Q: The target is a STAS/SEC14 domain-containing protein from Xanthomarina.

Target sequence: MKTLKSSFASEIDATVSLKIGDFHFIENMIIAEFKEGSHVTFNKFNEVLELKNETNNGMPQFFISNRIYSYSVDLMDILSNSKNLKFLSAYVIVSYNHLTNKVIELEDAYFSFPRKKFETLEEAVTWVRSKKTT

Starting minibinder: HLNRRERRRLIRRLKRIIDVKTAAIEAQIAYLMRLIDKLKKMEAAGADPADVEAQRAEVDANLRILTAMTQEIQQYLAAYSENKRLLAEQIRNS

Modelled complex:
């Protein structure tokens, strides 16, 4: 489900539309919807983080990848830069298909930073909100 | 440009290509999982650092292969999705 069609669409603080996708800023989280056929590198990922950091709510604690479209990720590039992601409390993935689930299993086996998978966007947002620190 | 019959034929061809490439990606993931398992076992056993580095290089090389495969399939997934949308429009407009 798209973020703009969700029950929490009215709670979006800002939406940034870039060539590679739409990014919704809510509290200390980003919900990312990369466009069909995009190729995601660390630099493109980091550009979105820096845009969020410039907002009143600052650097995100959670990044939710709402994988409603098919796209590729440069896994070695992300891995090579994983130290630069230590500020995230979790990288959250909402997956809608079997192939994406298989890729996530591989990422879980090889990547060491905190990761969480859900099958619905509502579950992901609810989980993130349950982890809000005082 | 394509009539409905031609578009259905294209959709079927794209589906076959996607199925083949998906199976190849799944096989590559399974192979990578075995390479990573071997790497973890070597690390836990305190294997020779040169052997560990060689195994890590093998995992990294196959991650690059997987990245290329996932990037390649994107064009077929995009074409499949767009042609299904266009077919629905042609049916609605007929």
């Amino acid at each position: 489900m798209k973020t703009l069609k969700s029950s929490f669409a009215s709670e979006i603080d800002a939406t940034v539309s870039l060539k590679i996708g739409d990014f919704h800023f809510i509290e200390n989280m980003i919900i990312a919807e990369f466009k069909e056929g995009s190729h995601v590198t660390f630099n493109k990922f980091n550009e979105v983080l820096e845009l969020k950091n410039e907002t009143n709510n600052g650097m995100p604690q959670f990044f939710i990848s709402n994988r409603i479209y098919s796209y590729s990720v440069d896994l070695m590039d992300i891995l090579s830069n994983s130290k630069n992601l230590k500020f995230l409390s979790a990288y959250v993935i909402v997956s809608y298909n079997h192939l994406t689930n298989k890729v996530i299993e591989l990422e879980d086996a090889y990547f060491s930073f905190p990761r969480k998978k859900f099958e619905t966007l509502e579950e992901a947002v609810t989980w993130v909100r349950s982890k809000k620190t005082t | 440009h394509l009539n409905r019959r031609e578009r259905r034929r294209l959709i079927r061809r794209l589906k076959r290509i996607i199925d083949v490439k998906t199976a190849a990606i799944e096989a590559q993931i399974a192979y990578l999982m075995r390479l990573i398992d071997k790497l973890k076992k070597m690390e836990a056993a305190g294997a020779d650092p040169a052997d560990v580095e060689a195994q890590r290089a093998e995992v990294d090389a196959n991650l690059r292969i997987l990245t290329a495969m996932t990037q390649e399939i994107q064009q077929y997934l995009a074409a499949y999705s767009e042609n299904k949308r266009l077919l629905a429009e042609q049916i609605r407009n007929s």

A: Every structure and binding outcome here is computed, with nothing measured in an assay.

Q: The binder's Leu32, in helix 1, rests against target Leu106. Does Leu32Phe give the target a stronger partner?

A: No, a much weaker one is predicted. The mutant has no reliable placement on the target, possibly because the aromatic ring is too bulky for the space beside Leu106. Leucine stays.

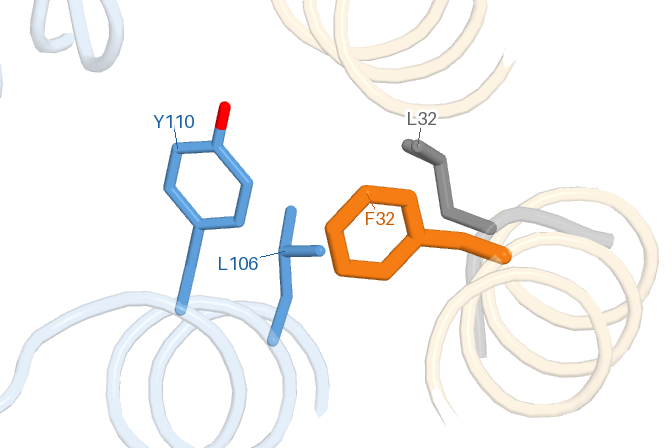
Leu32Phe near target Leu106 and Tyr110, with the old side chain gray, the new one orange and target residues blue. Here and below, any dashes link polar atoms that lie close in one sampled model; the text counts only contacts that most of the models share.

Q: Binder Leu66, in helix 2, grazes target Leu75 and Leu106. Is Leu66Val deleterious to binding?

A: Yes, it is predicted to be deleterious. Valine grazes only Leu106, and some contacts elsewhere rearrange. Its shorter reach or poorer fit to a helix may be responsible, and the change is dropped.

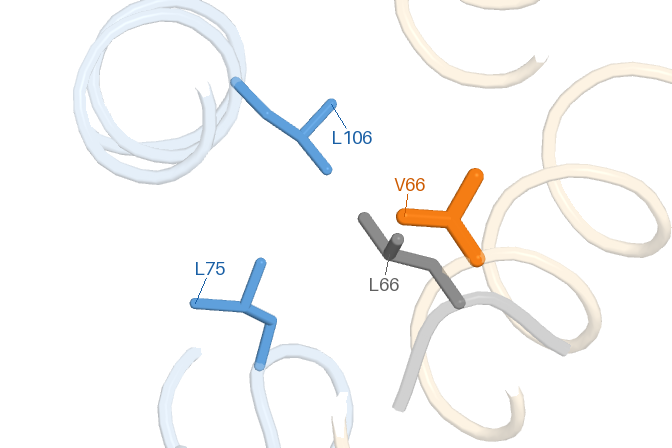
Leu66Val beside target Leu75 and Leu106.

Q: In helix 2, binder Asp60 touches target Met76 and hydrogen-bonds to Tyr110, while binder Ala78 just reaches target Glu36. Is Asp60Leu with Ala78Glu an improvement?

A: No, it is a large predicted step backward, with no dependable bound arrangement. Leucine cannot make that hydrogen bond, and glutamate could repel Glu36, but the two effects are not separated here.

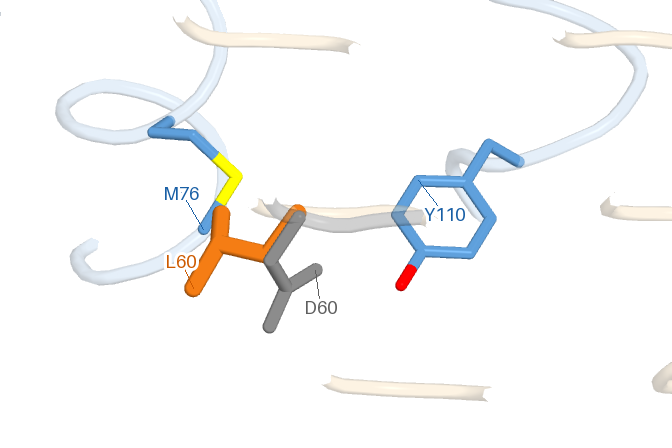
Asp60Leu near target Met76 and Tyr110, with the mutant laid onto the earlier design's pose.

Q: Binder Gln74, in helix 2, lies against target Tyr71 and hydrogen-bonds to its backbone and to Ser70. Does Gln74Asn bring about stronger binding?

A: Yes, much stronger binding is predicted, and this mutant becomes the parent sequence. Asparagine stays against Tyr71 and hydrogen-bonds to target Ser72. In helix 1, binder Glu26 gains a salt bridge to target Lys102, while binder Ile36 and Leu39 meet target Leu106 and Tyr110, respectively. The shorter amide may let both helices settle more snugly.

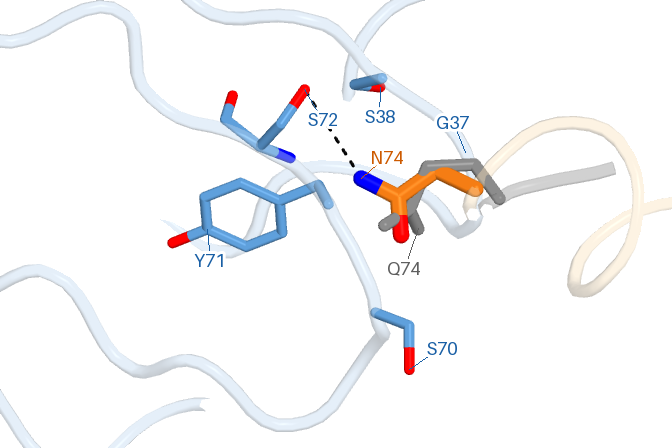
Gln74Asn among target Gly37, Ser38, Ser70, Tyr71 and Ser72.

Q: On helix 2, binder Arg64 contacts target Met76, and binder Ala78 now sits against target Glu36. Arg64Val with Ala78Leu: good idea or bad idea for binding?

A: Neither, really. Predicted binding holds steady, so the parent sequence stands. Both new residues keep the same neighbors. New contacts with target Leu75 and Val103 may offset losses that include the salt bridge to Lys102.

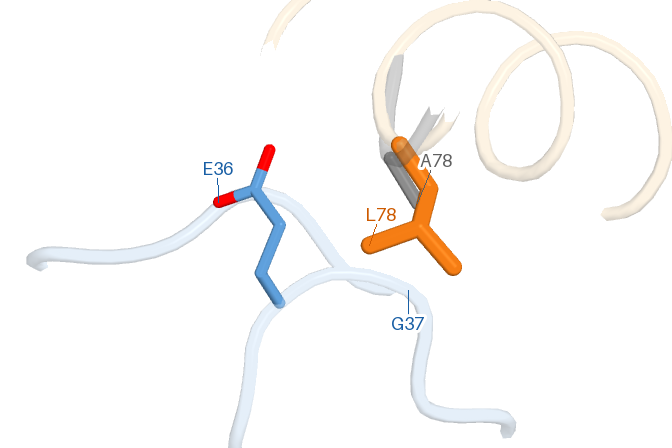
Ala78Leu beside target Glu36 and Gly37.

Q: Binder Glu26 makes that salt bridge, and binder Gln71, in helix 2, touches target His39. Does Glu26Trp with Gln71Thr make a stronger partner?

A: No, a weaker one, as modelled. Tryptophan spreads over target His98, Leu99 and Lys102, and threonine hydrogen-bonds to target His39 and Ser72. These contacts may not repay the lost charge pairing, though either change could be at fault.

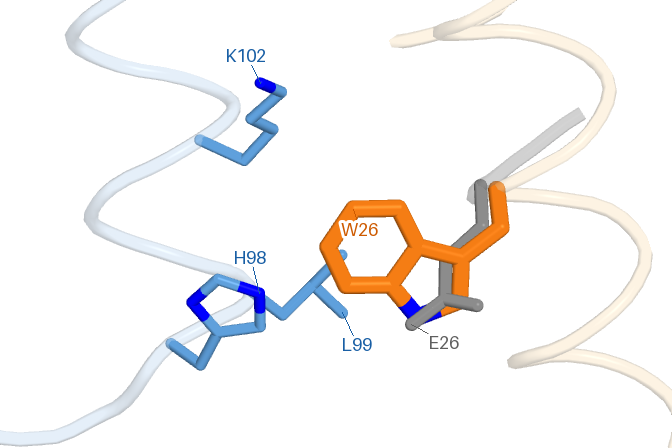
Glu26Trp near target His98, Leu99 and Lys102.

Q: Back at binder Asp60, which touches target Met76 and hydrogen-bonds to Tyr110, is Asp60Pro deleterious?

A: Yes, severely so in the prediction. Proline still touches Met76 but loses the hydrogen bond. It also lacks a backbone amide hydrogen, so it probably disturbs helix 2.

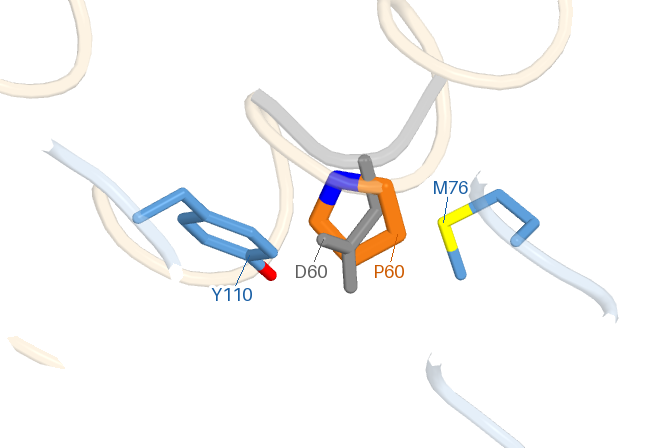
Asp60Pro beside target Met76 and Tyr110.

Q: Asp60Asn offers those same target residues an amide in place of the carboxylate. Is that an improvement over the parent sequence?

A: No, it is computed to be a big step backward. The Met76 contact and the Tyr110 hydrogen bond both survive, but helix 1 loses contacts, including its salt bridge. This suggests that the negative charge matters, perhaps by making a stronger acceptor for the tyrosine hydroxyl.

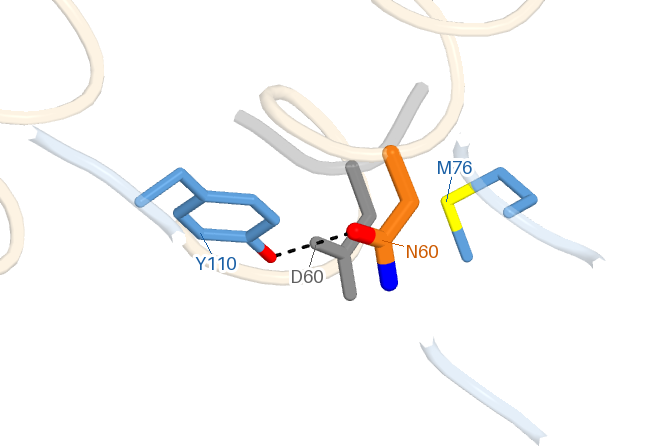
Asp60Asn with target Met76 and Tyr110.

Q: Next door, binder Val59 leans on target Tyr110. Does Val59Phe strengthen binding?

A: No, predicted binding weakens sharply. The ring reaches target Met76 as well as Tyr110, but the binder shifts, loses helix 1 contacts and brings its Asp60 close to target Asp74. The extra bulk probably forces this move, which puts like charges together.

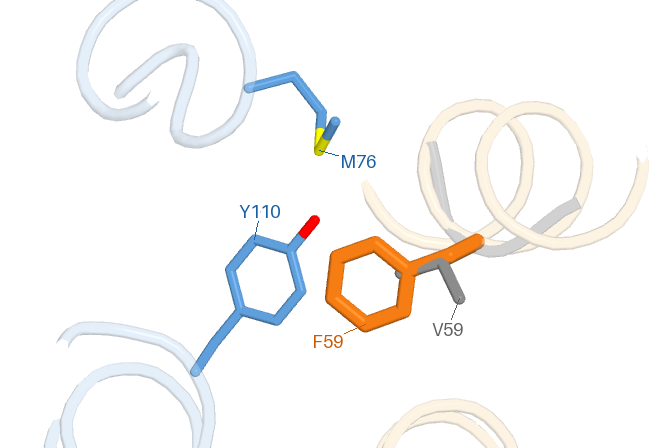
Val59Phe near target Met76 and Tyr110, with the old binder laid onto the new pose.

Q: Binder Leu39 meets target Tyr110 from helix 1. Is Leu39Phe a good idea or a bad one?

A: Neither, as expected affinity is about the same. Phenylalanine also lies against Tyr110, so there seems to be room for a ring but no reward for it. Leucine is kept.

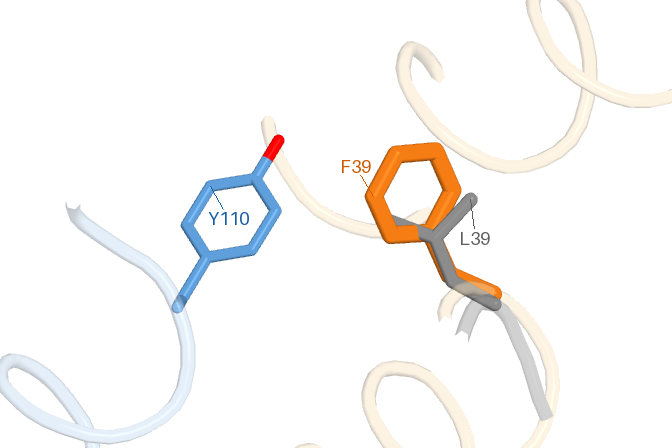
Leu39Phe beside target Tyr110.

Q: Binder Asn74 touches target Tyr71 and hydrogen-bonds to Ser72. Does Asn74Arg give the target a stronger partner?

A: No, the prediction is a weaker one. Arginine instead contacts target Ser70 and hydrogen-bonds to Thr100, while binder Thr67 loses touch with target Asp74. Like glutamine, it may be too long to sit closely against this loop.

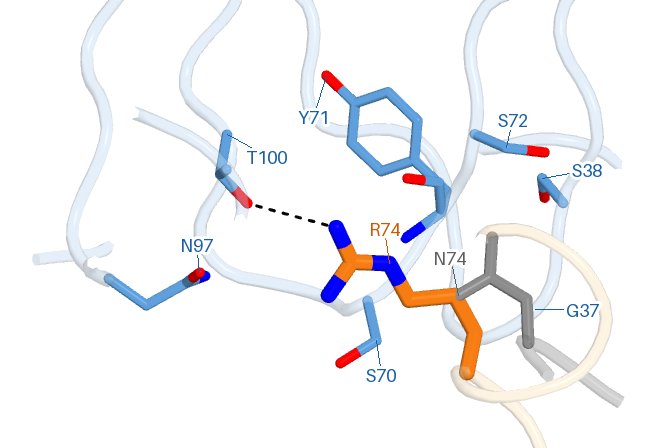
Asn74Arg among target residues including Ser70, Tyr71, Ser72 and Thr100.

Q: Returning to binder Leu32, against target Leu106, is Leu32Thr deleterious?

A: No, it is predicted to be neutral, and the parent sequence stands. Threonine keeps the contact, and binder Leu66 settles more fully against target Leu106. Position 32 apparently accepts a smaller side chain more readily than a larger one.

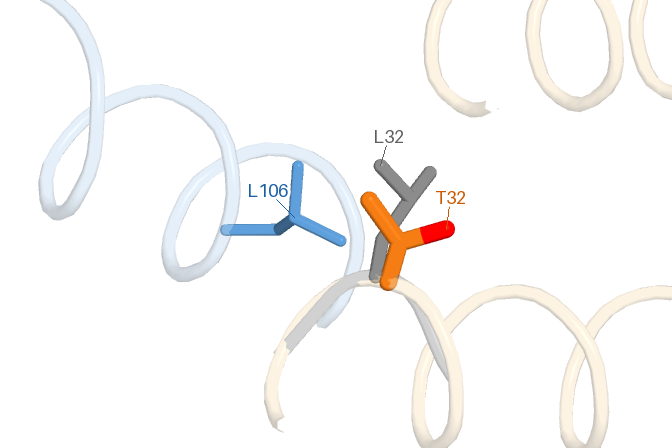
Leu32Thr next to target Leu106.

Q: In helix 2 of the parent sequence, Arg56 only brushes target Tyr110, and binder Leu66 skims target Leu106. Is Arg56Glu with Leu66Met an improvement?

A: No, it is a major predicted setback, and the mutant's placement becomes uncertain. The charge reversal or the more flexible methionine could contribute, but such light original contacts do not explain the loss.

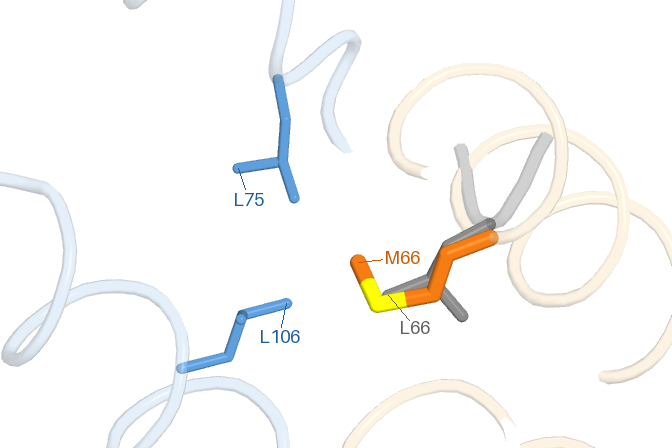
Leu66Met near target Leu75 and Leu106.

Q: Asp60His with Leu66Tyr replaces the binder's hydrogen-bond partner for target Tyr110 and its light contact with target Leu106. Does stronger binding result?

A: No, modelled binding is far weaker. Tyrosine lies against Leu106, while histidine touches target Met76 without bonding to Tyr110, and the helix 1 contacts rearrange. The result fits the other replacements of binder Asp60, although the bulky tyrosine may share the blame.

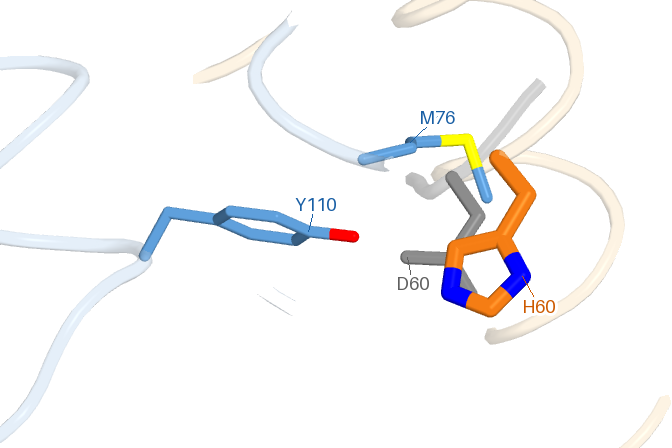
Asp60His beside target Met76 and Tyr110.

Q: What about changing only binder Arg56, at the fringe of target Tyr110? Arg56Ile: good idea or bad?

A: Bad idea, because predicted binding drops steeply. Isoleucine makes no lasting contact with the target, and binder Glu26, Ile36 and Leu39 lose interactions. Arginine may support the helix or the local charge balance, since its slight direct contact hardly accounts for the effect.

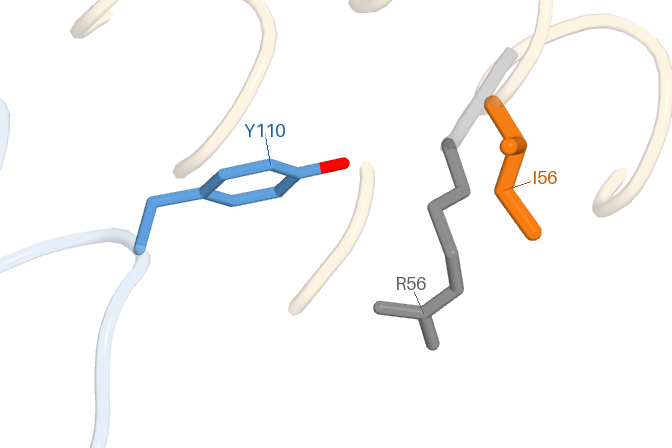
Arg56Ile near target Tyr110.

Q: Along helix 2, binder Gln71 touches target His39, and binder Leu77 touches target Ser70. Does Gln71Lys with Leu77Val make a stronger partner?

A: Yes, a stronger partner is predicted, and both changes enter the parent sequence. Each new residue keeps the same neighbor, so the contacts leave the gain unexplained. Lysine may suit loops that carry target Glu36 and Asp74, or valine may fit better by Ser70, but neither can be credited alone.

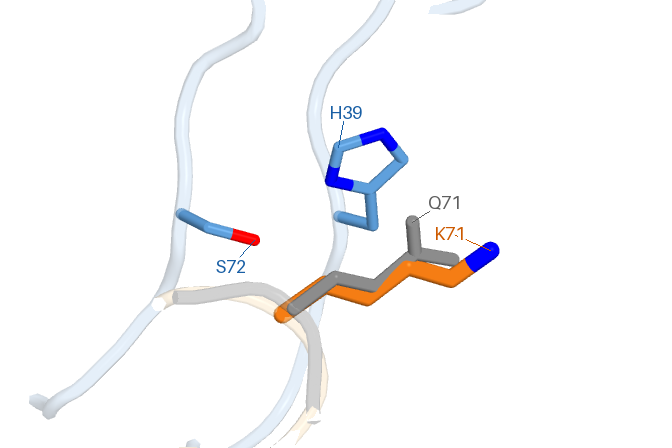
Gln71Lys beside target His39 and Ser72.

Q: Binder Lys71 now rests against target His39. Is Lys71Leu deleterious?

A: Yes, it is predicted to be strongly deleterious, so lysine stays. Leucine still touches His39, but binder Asn74 loses a hydrogen bond to the backbone of target Tyr71, and binder Arg64 and Ala78 lose their contacts with target Met76 and Glu36. A purely hydrophobic side chain seems poorly suited to these polar loops.

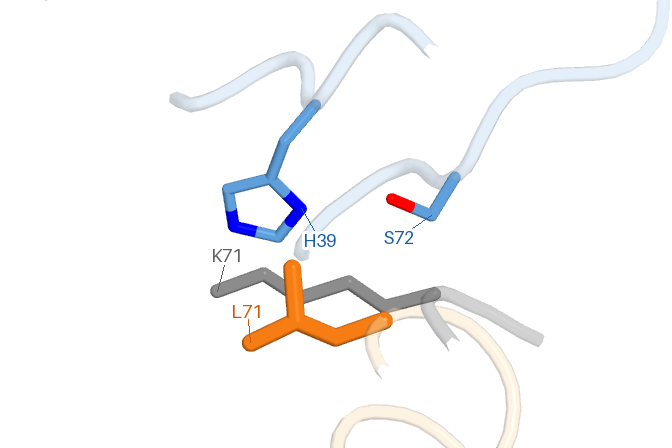
Lys71Leu beside target His39 and Ser72.

Q: Which design is best overall?

A: The one carrying Gln74Asn, Gln71Lys and Leu77Val. It is predicted to bind far better than the start, with a confidently modelled interface.

Its sequence is: HLNRRERRRLIRRLKRIIDVKTAAIEAQIAYLMRLIDKLKKMEAAGADPADVEAQRAEVDANLRILTAMTKEINQYVAAYSENKRLLAEQIRNS

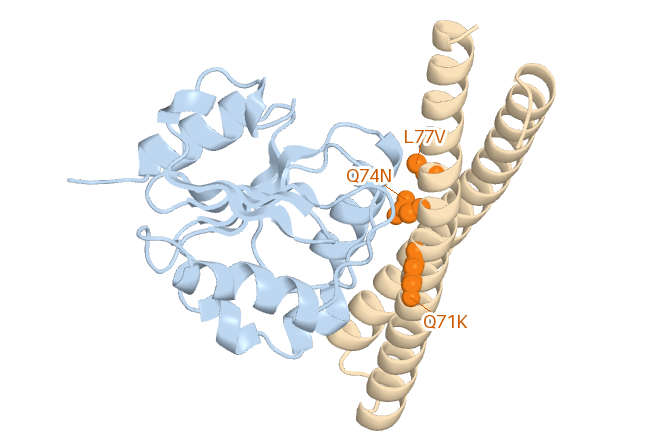
The whole final complex, with the target pale blue, the binder pale orange and the side chains that differ from the start as orange spheres.

Q: What does this target want from a binder?

A: The predictions favor moderately sized hydrophobic side chains over its helical face. Binder Ile25, Ile29, Leu32, Met33, Ile36 and Leu39 cover target Leu99, Lys102, Leu106 and Tyr110. Binder Val59 and Leu63 meet Tyr110 from the other helix, with Leu63 also reaching target Met76 and Phe111. Flanking this patch, binder Glu26 pairs with target Lys102, and binder Lys40 hydrogen-bonds to the backbone of target Ala109.

On the binder's helix 2, they favor particular polar residues: Asp60 to bond with target Tyr110, a short Asn74 against the target loop at Ser70 and Tyr71, and Lys71 beside target His39, accompanied by binder Val77. Binder Arg56 is worth keeping despite its slight contact.

They disfavor phenylalanine at binder positions 32 and 59, valine at 66, leucine at 71, longer side chains at 74 and every replacement tried for Asp60, even asparagine. Threonine at 32 and phenylalanine at 39 are tolerated, with no predicted gain.